Mutating a nanobody against a predicted Bacillota nucleotidyltransferase

The starting design was a 122-residue nanobody, modelled against a mostly helical patch of a predicted nucleotidyltransferase from Bacillota. All structures and outcomes described here were computed, and none was tested in the laboratory.

Target sequence: MIKYVIIYMKDGDNMEIYKGYYSDKKYQFIYNIEDIKKIVKPIFDEYKVNHVLLFGSYARNEASLISDIDLCIIEPKIKSLKLFSLKGDLQKALSKDIDIFQISSIEIDSPIYKNIFSEGITIYDSKYNH

Starting nanobody: EVQLQASGGGFVQPGGSLRLSCAASGATFGRSIMGWFRQAPGKEREFVSAILRVKGDRHYYADSVKGRFTISRDNSKNTVYLQMNSLRAEDTATYYCAWDDLDSSGNEEEYWGQGTQVTVSS

Backbone model:
């Protein structure tokens, strides 16, 4: 078993996140939302994804050290192969389990739909990425 | 307008190995994703593995196959391979190859081959 301590470091005016892991491959680390935005931006750019919401415990500021990151693609609609590849890239970049959904595939008024509607935070929007 | 030809399925005993191939033809220029899904009778189709045809190639696996399956591609051909080792009965399924354009936007253009049967039984 190998434990790796993560140090959350500031580099000038920018915030840097240094990754770590425990033996079970779940990473005991809580991102702030601005660092999530920085990390996911080039990935969503590459996949031509235009609008993504964060929801769940991270959006509620209730994330634990082992919380998943819950994301919902608002647009565009993408197919299963591309979605699984995107999930893989996000998990590699964030070293967290990623639950990724598409609004077009979520049943209206389901518990997940209600969570996304009530607590969703825009973390990527191609119109405002500079 | 992408066509996919999958092959290499068969019957094998538990612990055995098989290698699947999927050749893509047609309008396959640019950056693409190829991969494998599988479907057992009475179950939903599930993701197995994907490889992105980009500089440095990136590849991903479902947790159920990690460490046992290896996806790869031939640099000179539009062909991907799935090397399946340490096969188990639960790997029995029809395996489908899929292709998508990484640079397309909107809801299209995922293409599927006809399946190839993999049967793992003692």
């Amino acid at each position: 078993m190998i434990k790796y301590v993560i140090i959350y470091m500031k580099d000038g005016d920018n915030m840097e996140i240094y990754k770590g892991y425990y033996s079970d491959k779940k990473y005991q680390f809580i991102y702030n939302i601005e660092d999530i935005k920085k990390i996911v931006k080039p990935i969503f750019d590459e996949y031509k994804v235009n609008h993504v919401l964060l929801f769940g415990s991270y959006a509620r500021n209730e994330a634990s050290l082992i919380s998943d990151i819950d994301l919902c693609i608002i647009e565009p609609k993408i197919k299963s192969l591309k979605l699984f590849s995107l999930k893989g890239d996000l998990q590699k970049a964030l070293s967290k389990d990623i639950d990724i959904f598409q609004i077009s595939s979520i049943e209206i008024d389901s518990p997940i739909y209600k969570n996304i509607f009530s607590e969703g935070i825009t973390i990527y929007d191609s119109k405002y990425n500079h | 307008e992408v066509q996919l030809q999958a092959s290499g399925g068969g019957f094998v005993q538990p612990g055995g190995s098989l290698r699947l191939s999927c050749a893509a033809s047609g309008a396959t220029f640019g950056r693409s994703i190829m991969g494998w899904f599988r479907q057992a009778p009475g179950k939903e189709r599930e993701f197995v593995s994907a490889i992105l045809r980009v500089k440095g190639d990136r590849h991903y696996y479902a947790d159920s196959v990690k460490g046992r399956f290896t996806i790869s591609r031939d640099n000179s051909k539009n062909t991907v391979y799935l090397q399946m080792n340490s096969l188990r009965a639960e790997d029995t399924a029809t395996y489908y190859c899929a292709w998508d354009d990484l640079d397309s936007s909107g809801n299209e253009e995922e293409y599927w081959g006809q399946g190839t049967q993999v049967t793992v039984s003692s």

Residues are numbered sequentially along each chain, without an antibody numbering scheme. The nanobody's Ile33, Phe37, Phe47 and Tyr60 lay along the target helix running from Ser80 to Asp89. Arg31 in CDR1 formed a salt bridge with target Glu46, and Arg58 in CDR2 bridged to both Glu46 and Asp89. CDR3 reached the target's Tyr47 and the stretch from Lys79 to Lys82.

Each step compared a mutation with the incumbent, the best design so far. The first, R58Y, was predicted to bind much worse. The binder's arginine had paired with target Glu46 and Asp89 and packed against the latter. Neutral tyrosine cannot form salt bridges, a plausible cause, but the variant could not be placed reliably, so its contacts are unknown.

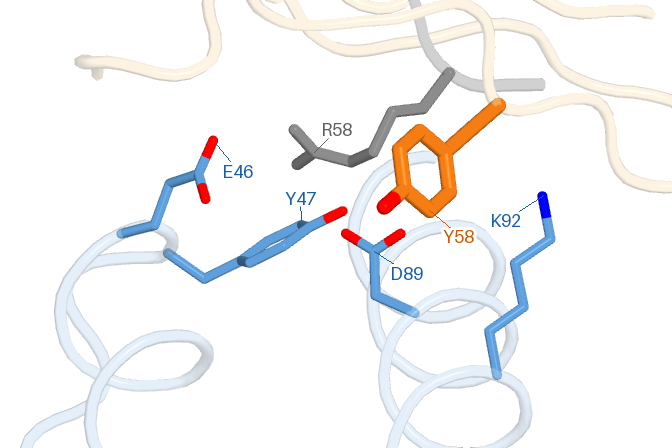
R58Y is shown with target Glu46, Tyr47, Asp89 and Lys92, with the old side chain gray, the new one orange and target residues blue. Throughout, dashed lines are the polar contacts of just the one model drawn; some don't hold up in repeat predictions, and the text doesn't count them.

For R58E, predicted affinity was far lower. Glutamate gained a salt bridge with target Lys92, but gave up the arginine's pairings and put a negative charge near target Asp89. The new bridge apparently could not make up for this.

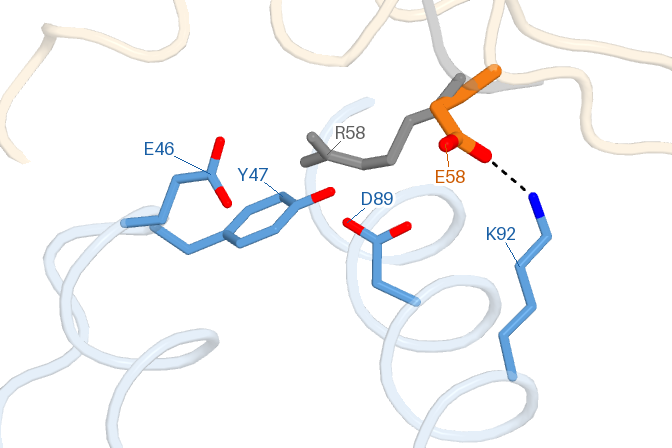
R58E is shown with target Glu46, Tyr47, Asp89 and Lys92.

R58H was disfavored by the calculation. Histidine hydrogen-bonded to target Asp89, but it is shorter than arginine and usually uncharged, and the salt bridges disappeared. The remaining polar contact may have limited the damage.

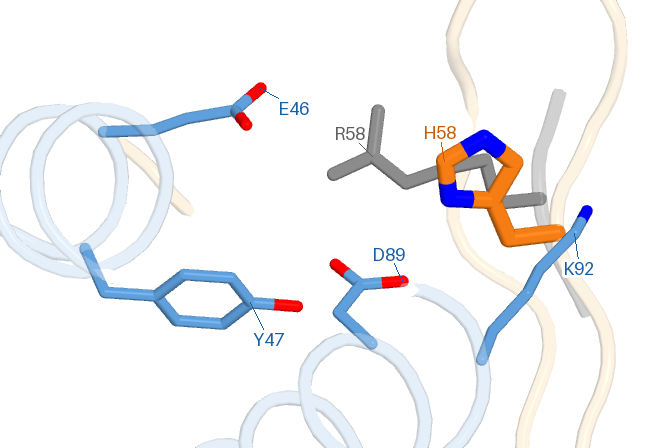
R58H is shown among target Glu46, Tyr47, Asp89 and Lys92.

I33A, in CDR1, left predicted affinity about the same. Isoleucine had rested on target Leu81 and Lys82, whereas alanine reached only Leu81. The binder's Leu52 gained packing on target Ser85, perhaps offsetting this, while its Arg58 and Leu102 stopped packing on target Asp89 and Tyr47, respectively. The starting design remained the incumbent.

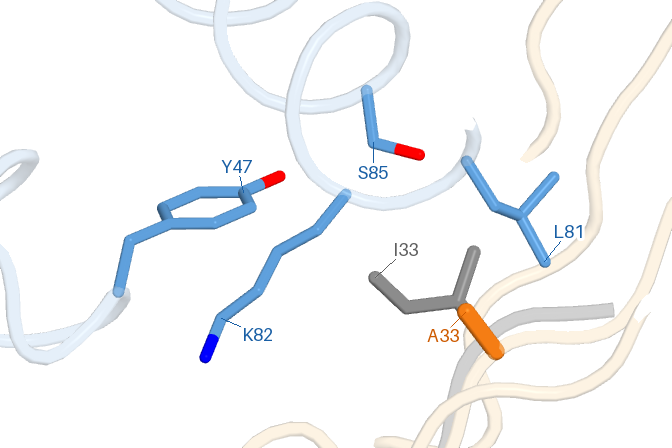
I33A is shown with target Tyr47, Leu81, Lys82 and Ser85.

With R58W, the predicted effect was strongly negative. Tryptophan leaned on target Lys92 instead of pairing with Glu46 and Asp89, and the binder's Tyr60 lost its packing on Asp89. A large neutral ring seemed a poor substitute for a positive charge between acidic residues.

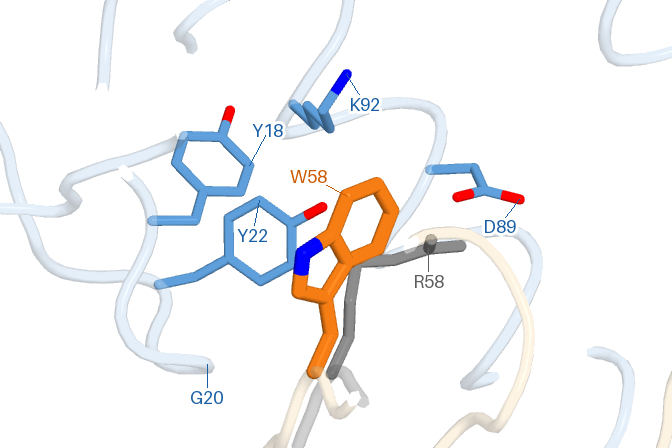
R58W is shown with target Tyr18, Gly20, Tyr22, Asp89 and Lys92, with the old binder laid onto the new pose.

I33V made no appreciable difference to predicted binding and was not kept. Like alanine, valine touched target Leu81 but fell short of Lys82, suggesting that isoleucine's extra reach contributed little.

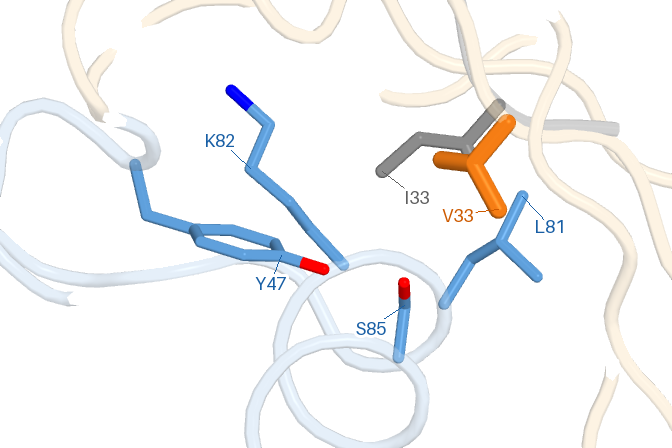
I33V is shown beside target Tyr47, Leu81, Lys82 and Ser85.

I33F was predicted to bind far more weakly. No dependable binding arrangement emerged, so contacts cannot explain the result. Since smaller side chains were tolerated, the ring may have been too bulky for the space beside target Leu81 and Lys82.

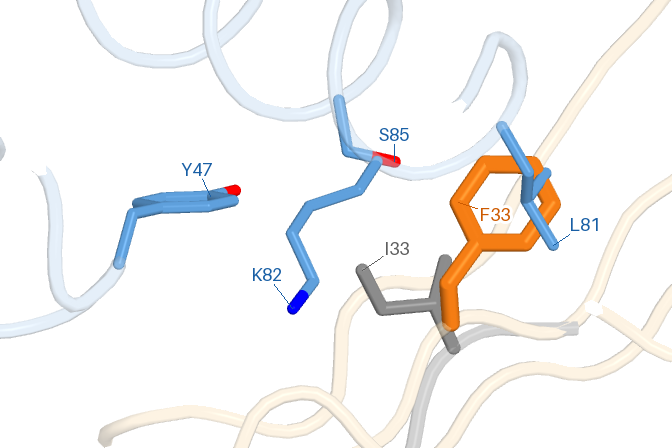
I33F is shown with target Tyr47, Leu81, Lys82 and Ser85, with the variant laid onto the earlier design's pose.

The predicted effect of D103Q, in CDR3, was roughly neutral. Aspartate had only grazed target Lys48, while the longer glutamine packed against it. A backbone hydrogen bond to target Lys82 shifted from the binder's Asp101 to Leu102, and its Arg58 lost packing on target Asp89. These changes may have balanced out, and the incumbent stood.

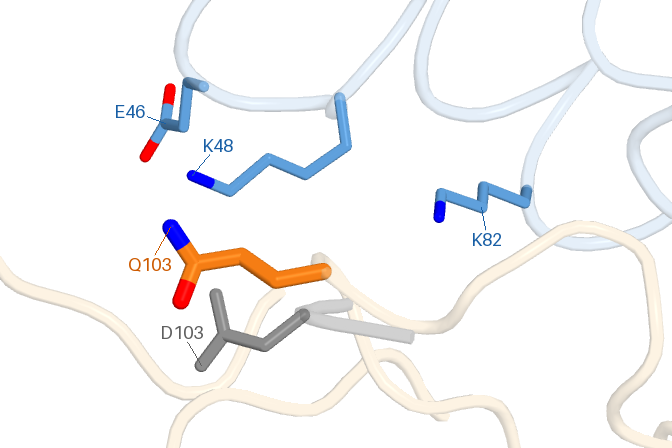
D103Q is shown with target Glu46, Lys48 and Lys82.

N107D, also in CDR3, was predicted to bind better. Both asparagine and aspartate merely brushed target Lys77, and the only other change was that the binder's Arg58 ceased packing on target Asp89. The contacts therefore do not explain the gain, although a negative charge may suit a loop carrying target Lys77 and Lys79. The N107D design became the incumbent.

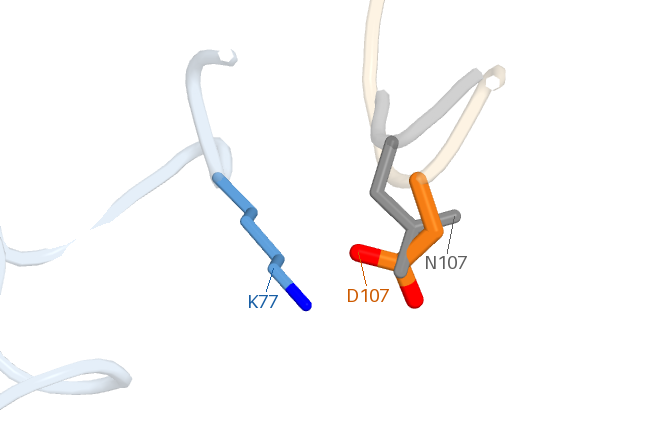
N107D is shown beside target Lys77.

Adding G106P to it was favored by the calculation. Glycine had made only glancing contact with target Pro76 and Lys77. Proline packed on target Lys48, Pro76 and Ile78, and its backbone hydrogen-bonded to that of Lys79. The binder's Asp107 also gained a backbone bond with target Lys77, and its Asp100 packed on Lys82. Proline restricts backbone motion, so it may have held CDR3 in a shape matching the target loop. The incumbent now carried N107D/G106P.

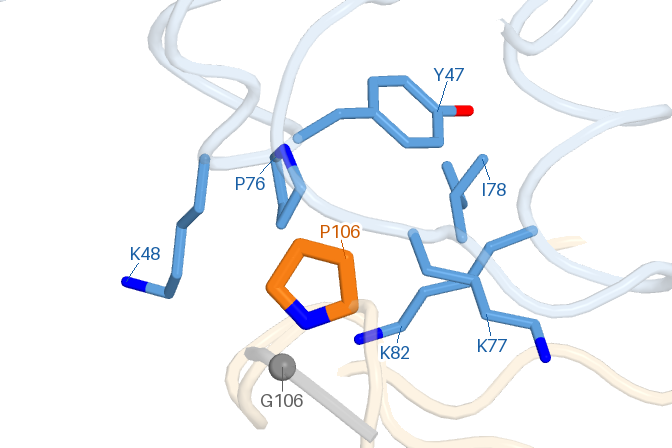
G106P is shown with target Tyr47, Lys48, Pro76, Lys77, Ile78 and Lys82, with the old binder laid onto the new pose.

R31W was predicted to bind much more weakly than this incumbent. The arginine's salt bridge to target Glu46 vanished, and tryptophan found no lasting partner. The binder's Tyr60 also lost its packing on target Ser85, hinting that the disturbance spread beyond CDR1.

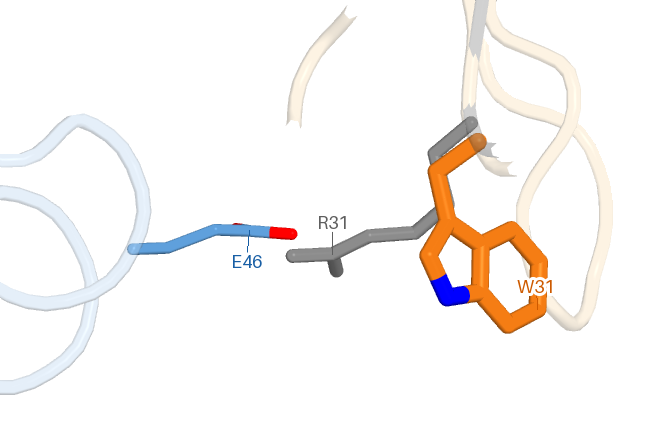
R31W is shown with target Glu46.

Predicted affinity was lower with R58D. Like glutamate, aspartate traded the bridges to target Glu46 and Asp89 for one to Lys92, while sitting near the like-charged Asp89. Acidic, aromatic and histidine replacements had all lost the original pairings, which suggests that this position depended on a long, positive side chain.

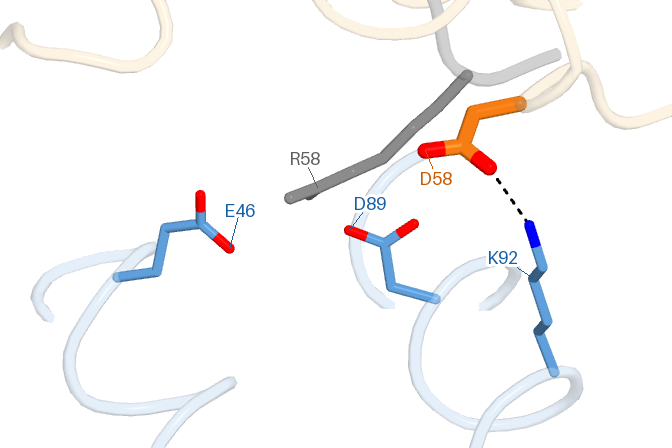
R58D is shown with target Glu46, Asp89 and Lys92.

P106L was predicted to bind worse. Leucine still packed on target Lys48 and Pro76, but touched Lys82 in place of Ile78 and lacked the backbone bond to Lys79. The binder's Ser104 and Asp107 also lost their backbone bonds to target Lys82 and Lys77, respectively. Proline's advantage over both glycine and leucine thus probably involved loop shape as well as nonpolar contact.

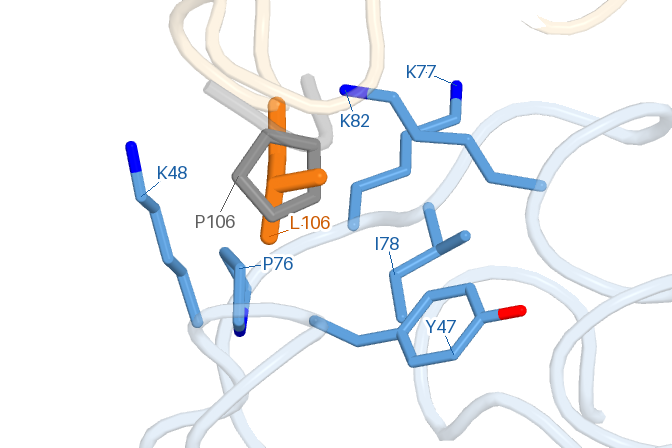
P106L is shown with target Tyr47, Lys48, Pro76, Lys77, Ile78 and Lys82.

The calculation strongly disfavored D103L. Where aspartate had hardly met target Lys48, leucine bonded to it through its backbone. However, the binder's Pro106 and Asp107 lost their backbone bonds to target Lys79 and Lys77, and its Ile33 came off Lys82. Polar glutamine had been tolerated here, albeit in the starting design, so a hydrophobic residue may have unsettled the loop.

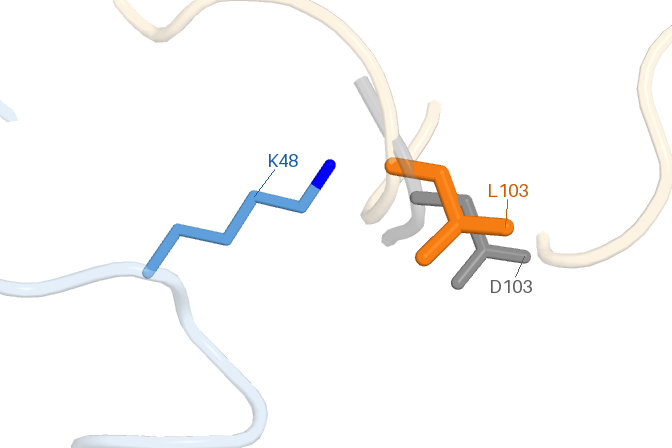
D103L is shown beside target Lys48.

For R31L, the predicted effect was negative. Like tryptophan, leucine lost the bridge to target Glu46 without finding another stable contact, and the binder's Tyr60 again left target Ser85. The same losses with differently shaped side chains point to the missing charge as a likely cause.

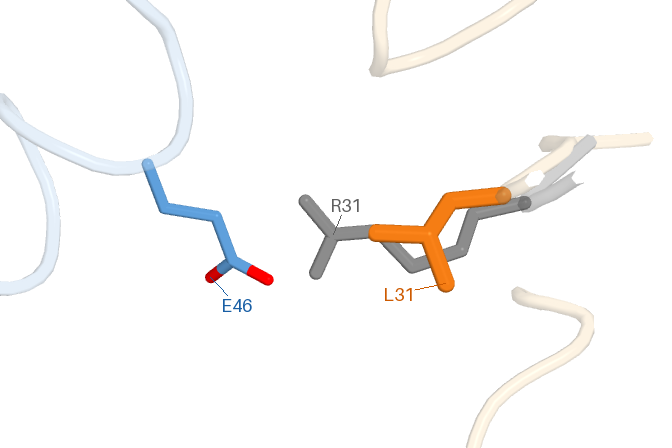
R31L is shown beside target Glu46.

The best design overall was N107D/G106P, which had a confidently modelled interface and was predicted to bind far more tightly than the start.

Final nanobody: EVQLQASGGGFVQPGGSLRLSCAASGATFGRSIMGWFRQAPGKEREFVSAILRVKGDRHYYADSVKGRFTISRDNSKNTVYLQMNSLRAEDTATYYCAWDDLDSSPDEEEYWGQGTQVTVSS

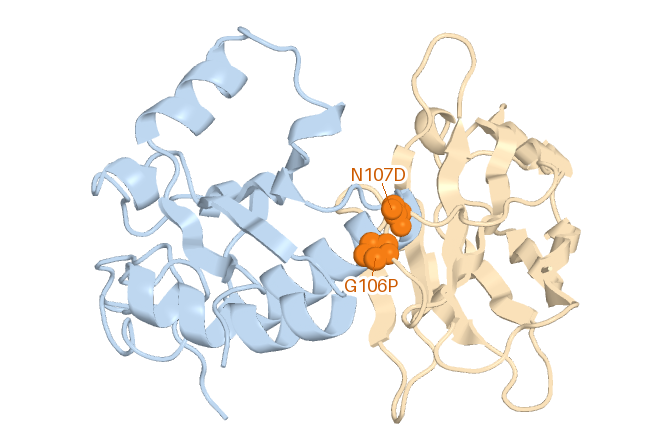
The final complex is shown with the target pale blue, the binder pale orange and the side chains that differ from the start as orange spheres.

Against this target, the predictions favor arginines at binder positions 31 and 58, facing target Glu46 and Asp89. They disfavor hydrophobic replacements at 31, and aromatic, histidine or acidic ones at 58. Along the target helix, the binder's Phe37, Phe47 and Tyr60 supply aromatic packing and Glu110 supplies hydrogen bonds, though none was varied. Position 33 suits a small or medium aliphatic side chain against target Leu81, and phenylalanine is best avoided there.

In CDR3, the predictions favor proline at 106, aspartate at 107 and a polar residue at 103, with leucine disfavored at both 103 and 106. The preferred loop pairs its backbone with that of target Lys77 and Lys79 while also hydrogen-bonding to Lys82, and a new local contact appears not to be worth losing that fit.